# Mutating a minibinder against a response regulatory domain protein

The target is a response regulatory domain-containing protein from Weeksellaceae, possibly just one domain of it. Its binding site spans helices, loops and a short strand, mixing hydrophobic and charged residues.

Target sequence: MFKKILVAEDYESSNISVEKALEDLKIEESKYVYYCDDALQRVQIGIHEKQPFELLITDLSFDEDHREQNLKSGSELIEAVKKIQPDIKIIVFSIEKKPNIIDDLFRKYEINGYVSKGREDTKELKKAIKAVYNDEKHISLNLKKSIKDKNSYEFTTYDITLVDLLCQGMRQKQISSYLQENDIRPSGLSSVEKRLNGLKESLNVNTTEQVVAIFKDMGLI

The starting minibinder, 94 residues long: MSKEEFEEYFELLKLLLRYAKEGYTIPAEAIDGLVSDLAEYAKDNKPYMVITIKEGDKLTVLVKNENGEGIYAKMVEKDGKYVIEELKEVKIPN

A model of the two together, with the target as the first chain:
Amino acid sequence: MFKKILVAEDYESSNISVEKALEDLKIEESKYVYYCDDALQRVQIGIHEKQPFELLITDLSFDEDHREQNLKSGSELIEAVKKIQPDIKIIVFSIEKKPNIIDDLFRKYEINGYVSKGREDTKELKKAIKAVYNDEKHISLNLKKSIKDKNSYEFTTYDITLVDLLCQGMRQKQISSYLQENDIRPSGLSSVEKRLNGLKESLNVNTTEQVVAIFKDMGLI
Amino acid sequence: MSKEEFEEYFELLKLLLRYAKEGYTIPAEAIDGLVSDLAEYAKDNKPYMVITIKEGDKLTVLVKNENGEGIYAKMVEKDGKYVIEELKEVKIPN
């Protein structure tokens, strides 16, 4: 596990998620700074003392407040830090969600991990720190705003079986008999009809022939 | 979700799937969440389409926007991450 970690967070947007993640991982030494210039200075001190930081966790946006800063963003900090310590690992921890910005962080700035701020971000930070320690590249996004909004639509092996039997030309009553003979449940005619209607509804189609066509186009049957 | 949010989430999904194919560690929940949100929009908004096929640890996904631009992916969940078996951009007529 990393032994010495530097954290650069904007003071007004900082939260306890990083501190809690590092505490849970039992990190031996951590330093917290709130300005990019201070983060660079800490990296320089670590190098001079021959006790360099192994990981930088940084936000992208920093307020200048009442201090004039030479480095005005996390991206500028990352460039400056990598210039003096090319082997440092970098995790960005930010509210940013735009695909082009995240892509640039990995392609241009060569970061090792990205974690979005949000629900469960302490858990996601711990995963990212473990992955980056193992020389993996890691991207974690938490885009959910609601606790219940799992999409209800998944096709099961049962669904594929039903649609395959339709594709073979079986009528629904014959399908019900086939399921009973092979101990596949649910097998009743009403259950088969209900599930096929559910598939039509889920795919926004009006006929079982359209369900079959979609399954064929996807290569499922 | 709005049409603009769908397109942004679709671009995020494509980004994550490409990075996963390149060997990046992507938590399965990140992909599942994007697919779930996209599917919720597509449910009531033709000609948008999201199809998921889950078979144990295997997930197959097809996503298409209103212009017929789509992505198709097959993946296997291992240790809370998806390993990409197949990924292709597709053009799907409305």

All structures and outcomes here come from computer predictions, not measurements. Each mutant is compared with the working design, the best binder so far.

## Glutamine in place of Asp37

Does this mutant gain or lose affinity? It is predicted to gain, and becomes the working design. In the binder's second helix, aspartate only grazes the target's Leu143. Glutamine hydrogen-bonds to the backbone of target Lys144, probably helped by its longer reach and donor amide.

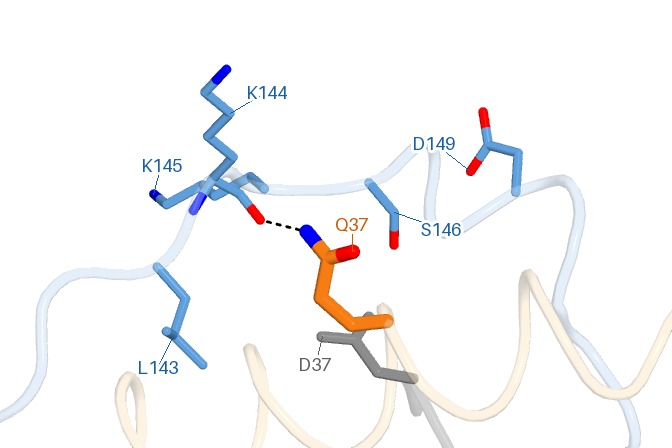
Glutamine (orange) in place of Asp37 (gray), with target residues including Leu143 and Lys144 in blue. Each close-up shows one of several predicted models, with close polar atoms joined by dashes; a bond that most other predictions lack is treated as absent in the text.

## Methionine in place of Asn94

Does this mutation raise binding? It doesn't; predicted binding is flat, so asparagine stays. Neither residue keeps hold of the target from the binder's tail end.

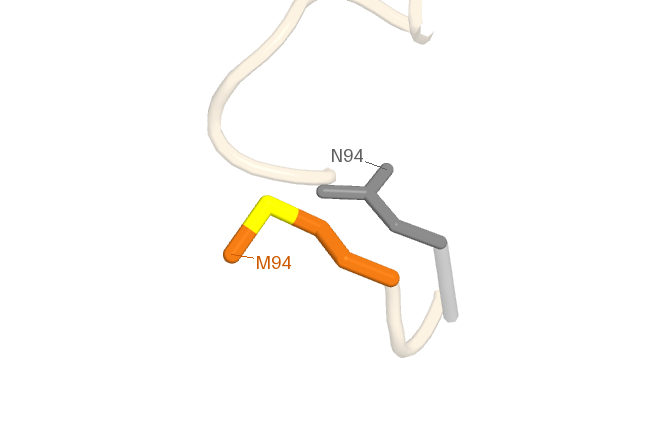
Methionine in place of Asn94, with no target residue near enough to draw.

## Asparagine in place of Glu55

If the working design took this mutation, which way would binding move? Probably nowhere, by prediction. Glutamate, on the first strand, merely brushes target Ile160, and asparagine finds no lasting partner. Glu55 stays.

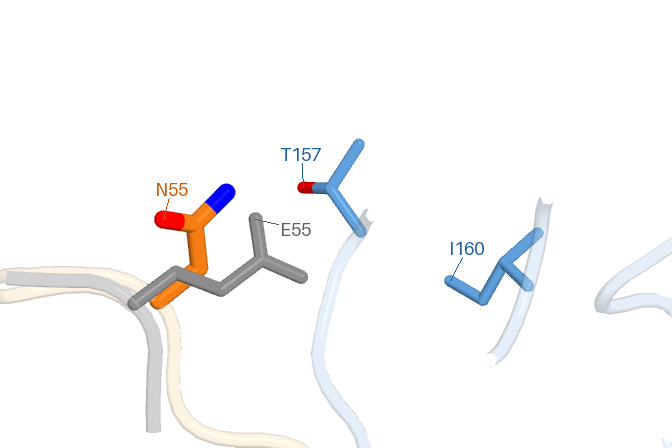
Asparagine in place of Glu55, with target Thr157 and Ile160.

## Glutamate in place of Asn67

Does this mutant bind less well than the working design? No, it is predicted to bind just as well, and is not kept. This loop position engages the target with neither side chain.

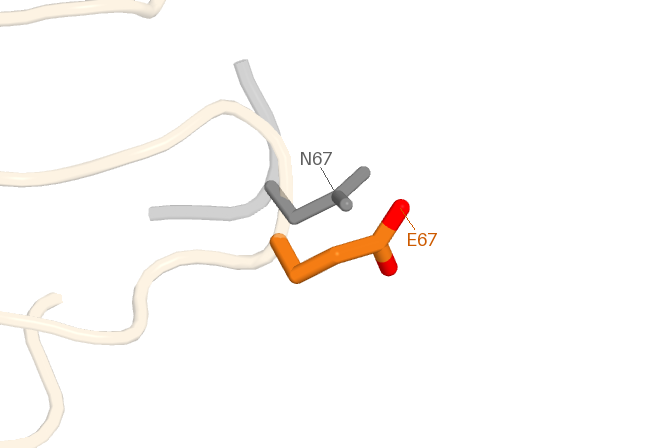
Glutamate in place of Asn67, with no target residue close by.

## Arginine in place of Tyr24

Is affinity gained or lost? Predicted affinity falls sharply. The loop tyrosine lies against target Phe106, Lys137 and Ile139, whereas the mutant cannot be placed reliably on the target. Its contacts are therefore unknown, but a flexible, positive side chain plausibly suits this largely hydrophobic patch poorly.

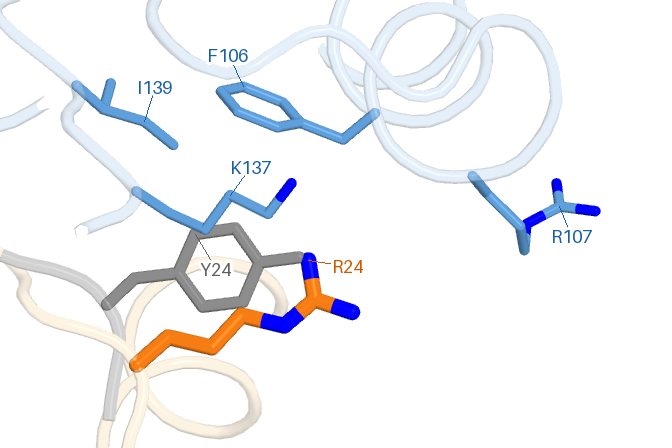
Arginine in place of Tyr24, with target Phe106, Arg107, Lys137 and Ile139.

## Asparagine in place of Thr25

Does this swap strengthen binding? It does in the prediction, and is carried forward. Both loop residues pair their backbone with target Lys137 and Ile139 and rest on His138. Asparagine trades threonine's hydrogen bond to target Glu136 for one to His138, which may anchor the loop better.

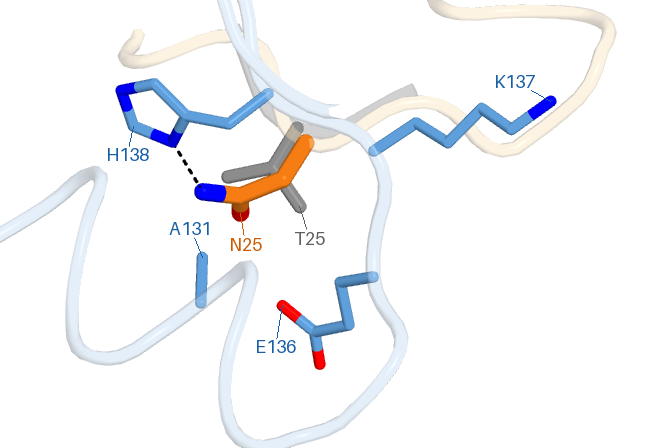
Asparagine in place of Thr25, with target Glu136, Lys137 and His138.

## Lysine in place of Asn25

Where would binding go with lysine here? Most likely downward, by prediction, so asparagine stays. Lysine leans on target Glu136 and keeps the backbone bond to Lys137, but loses the hydrogen bonds to His138 and Ile139. A neighboring opposite charge apparently cannot compensate.

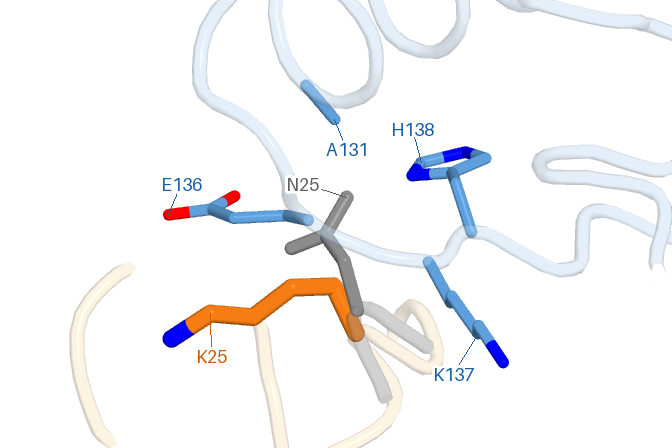
Lysine in place of Asn25, with target Glu136, Lys137 and His138.

## Lysine in place of Ala42

Is this mutant a weaker binder? No, it is modelled as about equal, and alanine stays. Alanine, in the second helix, skims target Asn204; lysine has no stable contact. The binder's first strand gains backbone pairing with target Tyr153 but loses packing elsewhere, perhaps an even trade.

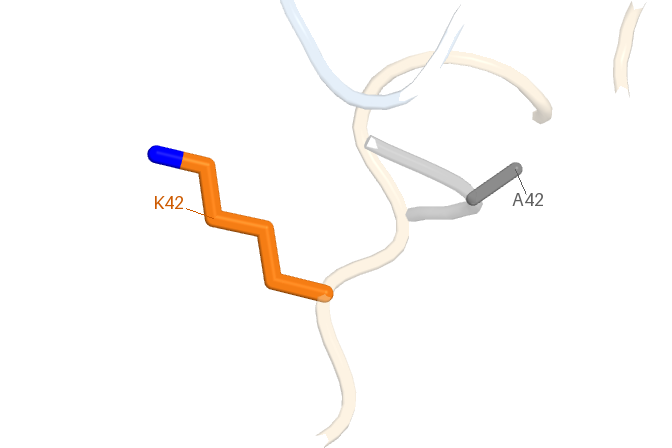
Lysine in place of Ala42, with the old binder overlaid on the new pose and no target residue near enough to draw.

## Serine in place of Leu15

Does affinity rise or fall? It is predicted to fall. From the first helix, leucine nestles against target Pro99, Ile102 and Asp103, while serine scarcely reaches Pro99. The small polar side chain probably leaves this surface uncovered, and binder Tyr19 also loses hold of target Arg107.

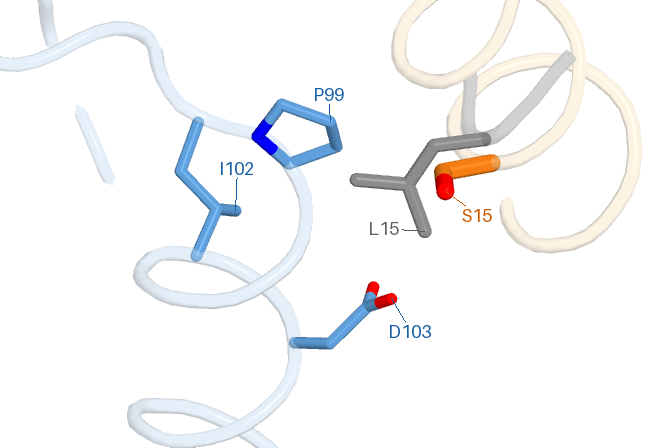
Serine in place of Leu15, with target Pro99, Ile102 and Asp103.

## Tryptophan in place of Tyr9

Does the larger ring raise binding? It doesn't; it lowers predicted binding. Both rings reach from the first helix to target Leu143, so the contacts don't explain the loss.

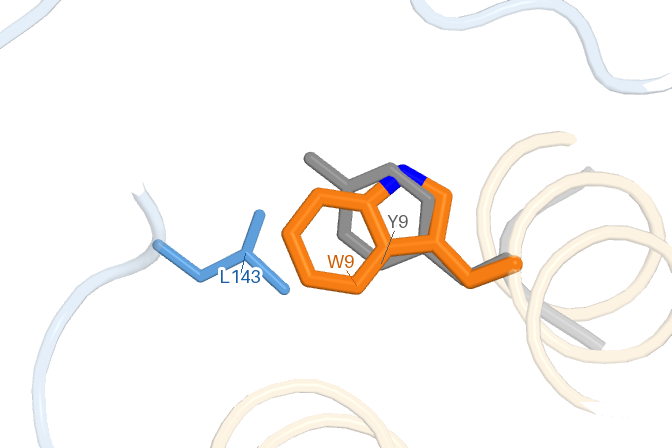
Tryptophan in place of Tyr9, with target Leu143.

## Aspartate in place of Glu40

Which way would the shorter acid move binding? It is expected to stay level, so Glu40 remains. In the second helix, a glancing contact with target Ser146 becomes a hydrogen bond, which may be worth little when water competes for the same groups.

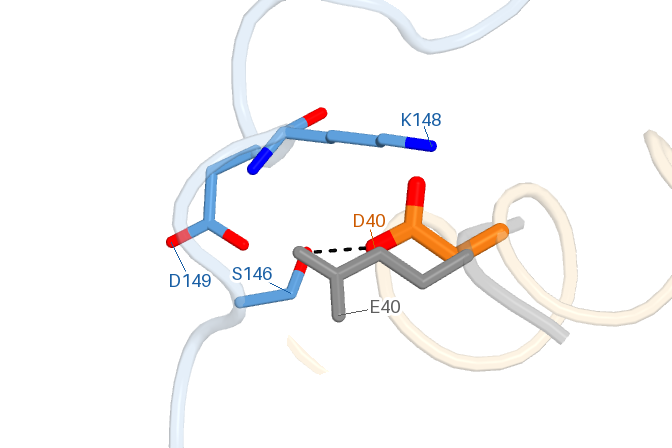
Aspartate in place of Glu40, with target Ser146, Lys148 and Asp149.

## Asparagine in place of Tyr19

Does this mutant bind less well? Yes, according to the prediction. The first-helix tyrosine hydrogen-bonds to target Asp103 and Arg107 while pressing against Phe106, Arg107 and Ile139. Asparagine keeps only the Arg107 bond and Ile139 contact, suggesting that the ring's bulk and reach matter. Like charges also draw close elsewhere in the interface.

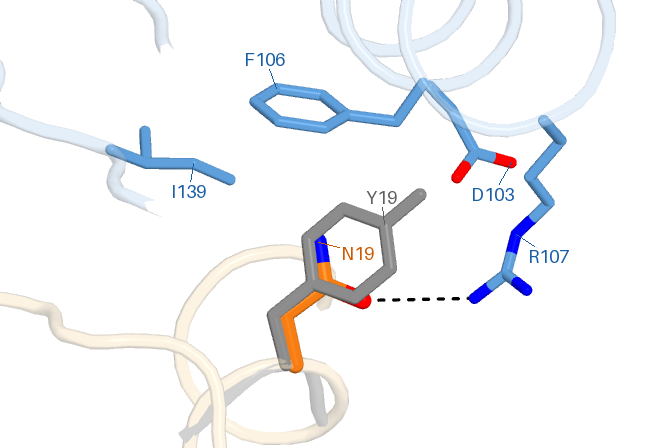
Asparagine in place of Tyr19, with target Asp103, Phe106, Arg107 and Ile139.

## Leucine in place of Ile26

Does the binder gain or lose affinity? It loses predicted affinity. Both loop residues touch target Ile139, but binder Tyr19 parts from target Arg107, and binder Pro27 from target His138. Leucine's different branching may shift its neighbors.

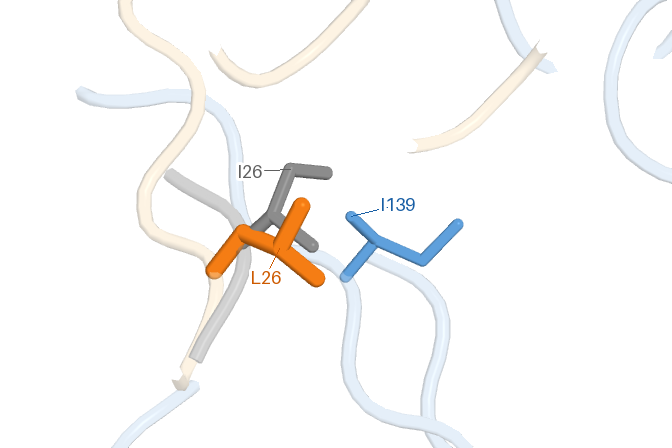
Leucine in place of Ile26, with target Ile139.

## Serine in place of Ala30

Does adding a hydroxyl raise binding? It is predicted to, and serine joins the working design. Alanine, in the second helix, hardly meets target Leu141. Serine sits against it and hydrogen-bonds to its backbone, a likely source of the gain.

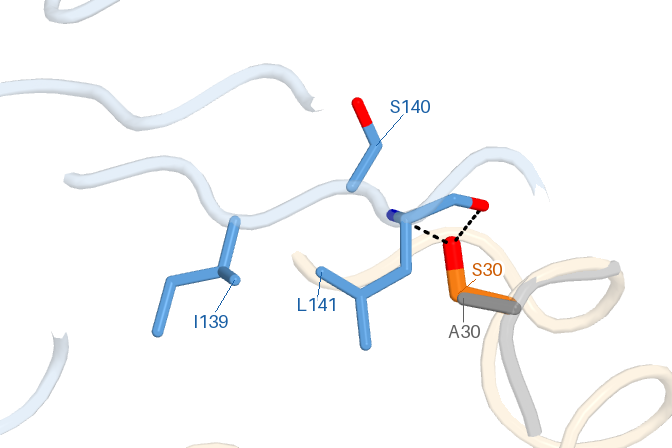
Serine in place of Ala30, with target Ile139, Ser140 and Leu141.

## Tryptophan in place of Ile53

If the working design acquired this ring, where would binding go? Probably nowhere; the prediction is flat and isoleucine stays. On the first strand, tryptophan keeps contact with target Leu220 and exchanges Phe155 for Ile160, seemingly an equivalent hydrophobic partner.

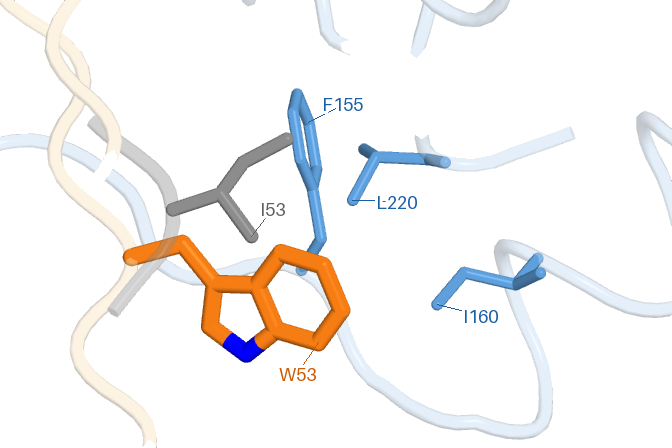
Tryptophan in place of Ile53, with target Phe155, Ile160 and Leu220.

## Phenylalanine in place of Lys91

Does this mutant hold the target less tightly? No, computed binding is about the same, and lysine stays. Neither side chain settles on the target from the fourth strand.

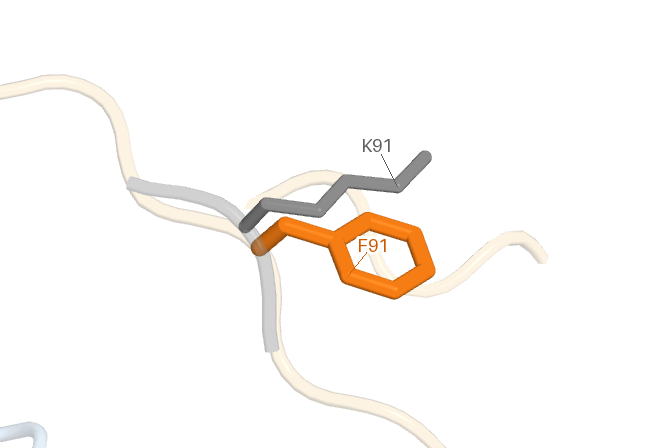
Phenylalanine in place of Lys91, with no target residue within drawing range.

## Leucine in place of Glu11

Does this mutant gain or lose affinity? Neither; predicted affinity is essentially unchanged, so glutamate stays. Both first-helix residues lie against target Pro99. Binder Arg18 gains a salt bridge to target Asp103 while binder Tyr9 leaves target Leu143, changes that may cancel.

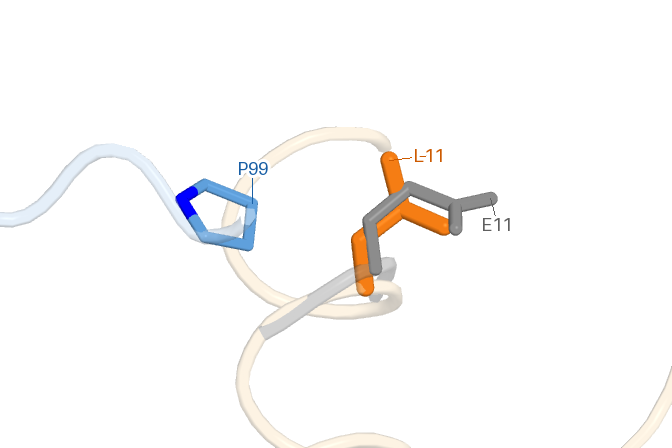
Leucine in place of Glu11, with target Pro99.

## The design with Asn25, Ser30 and Gln37

The best design combines asparagine in place of Thr25, serine in place of Ala30 and glutamine in place of Asp37. It is predicted to bind far better than the start, with a confidently modelled interface.

Final sequence: MSKEEFEEYFELLKLLLRYAKEGYNIPAESIDGLVSQLAEYAKDNKPYMVITIKEGDKLTVLVKNENGEGIYAKMVEKDGKYVIEELKEVKIPN

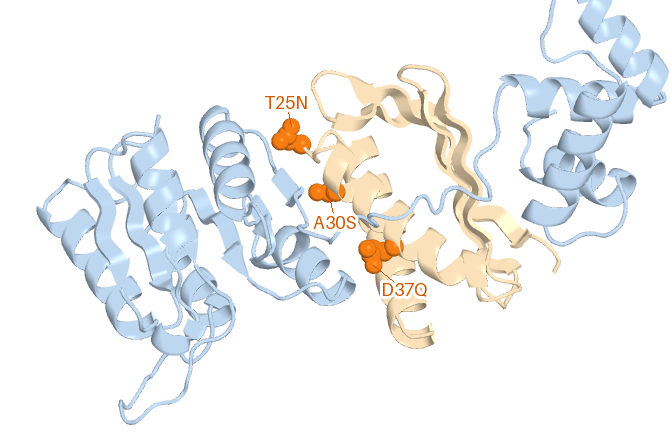
The final complex, with the target pale blue, the binder pale orange and the mutated side chains as orange spheres.

## What this target wants

The predictions favor a hydrophobic core with well-placed polar groups alongside. Binder Leu15 covers target Pro99 and Ile102, while the aromatic binder residues Tyr19 and Tyr24 share target Phe106 and Ile139. Farther along, binder Ile51 and Ile53 meet another hydrophobic patch around target Phe155, where position 53 also tolerates tryptophan.

The predicted gains come from neutral hydrogen-bonding side chains: Asn25 for the target's His138, Ser30 for its Leu141 backbone and Gln37 for its Lys144 backbone.

The predictions argue against small polar residues at binder positions 15 and 19, arginine at 24 and lysine at 25. Even conservative swaps, tryptophan at 9 or leucine at 26, cost predicted affinity, while the mutations tried away from the interface leave it about where it was.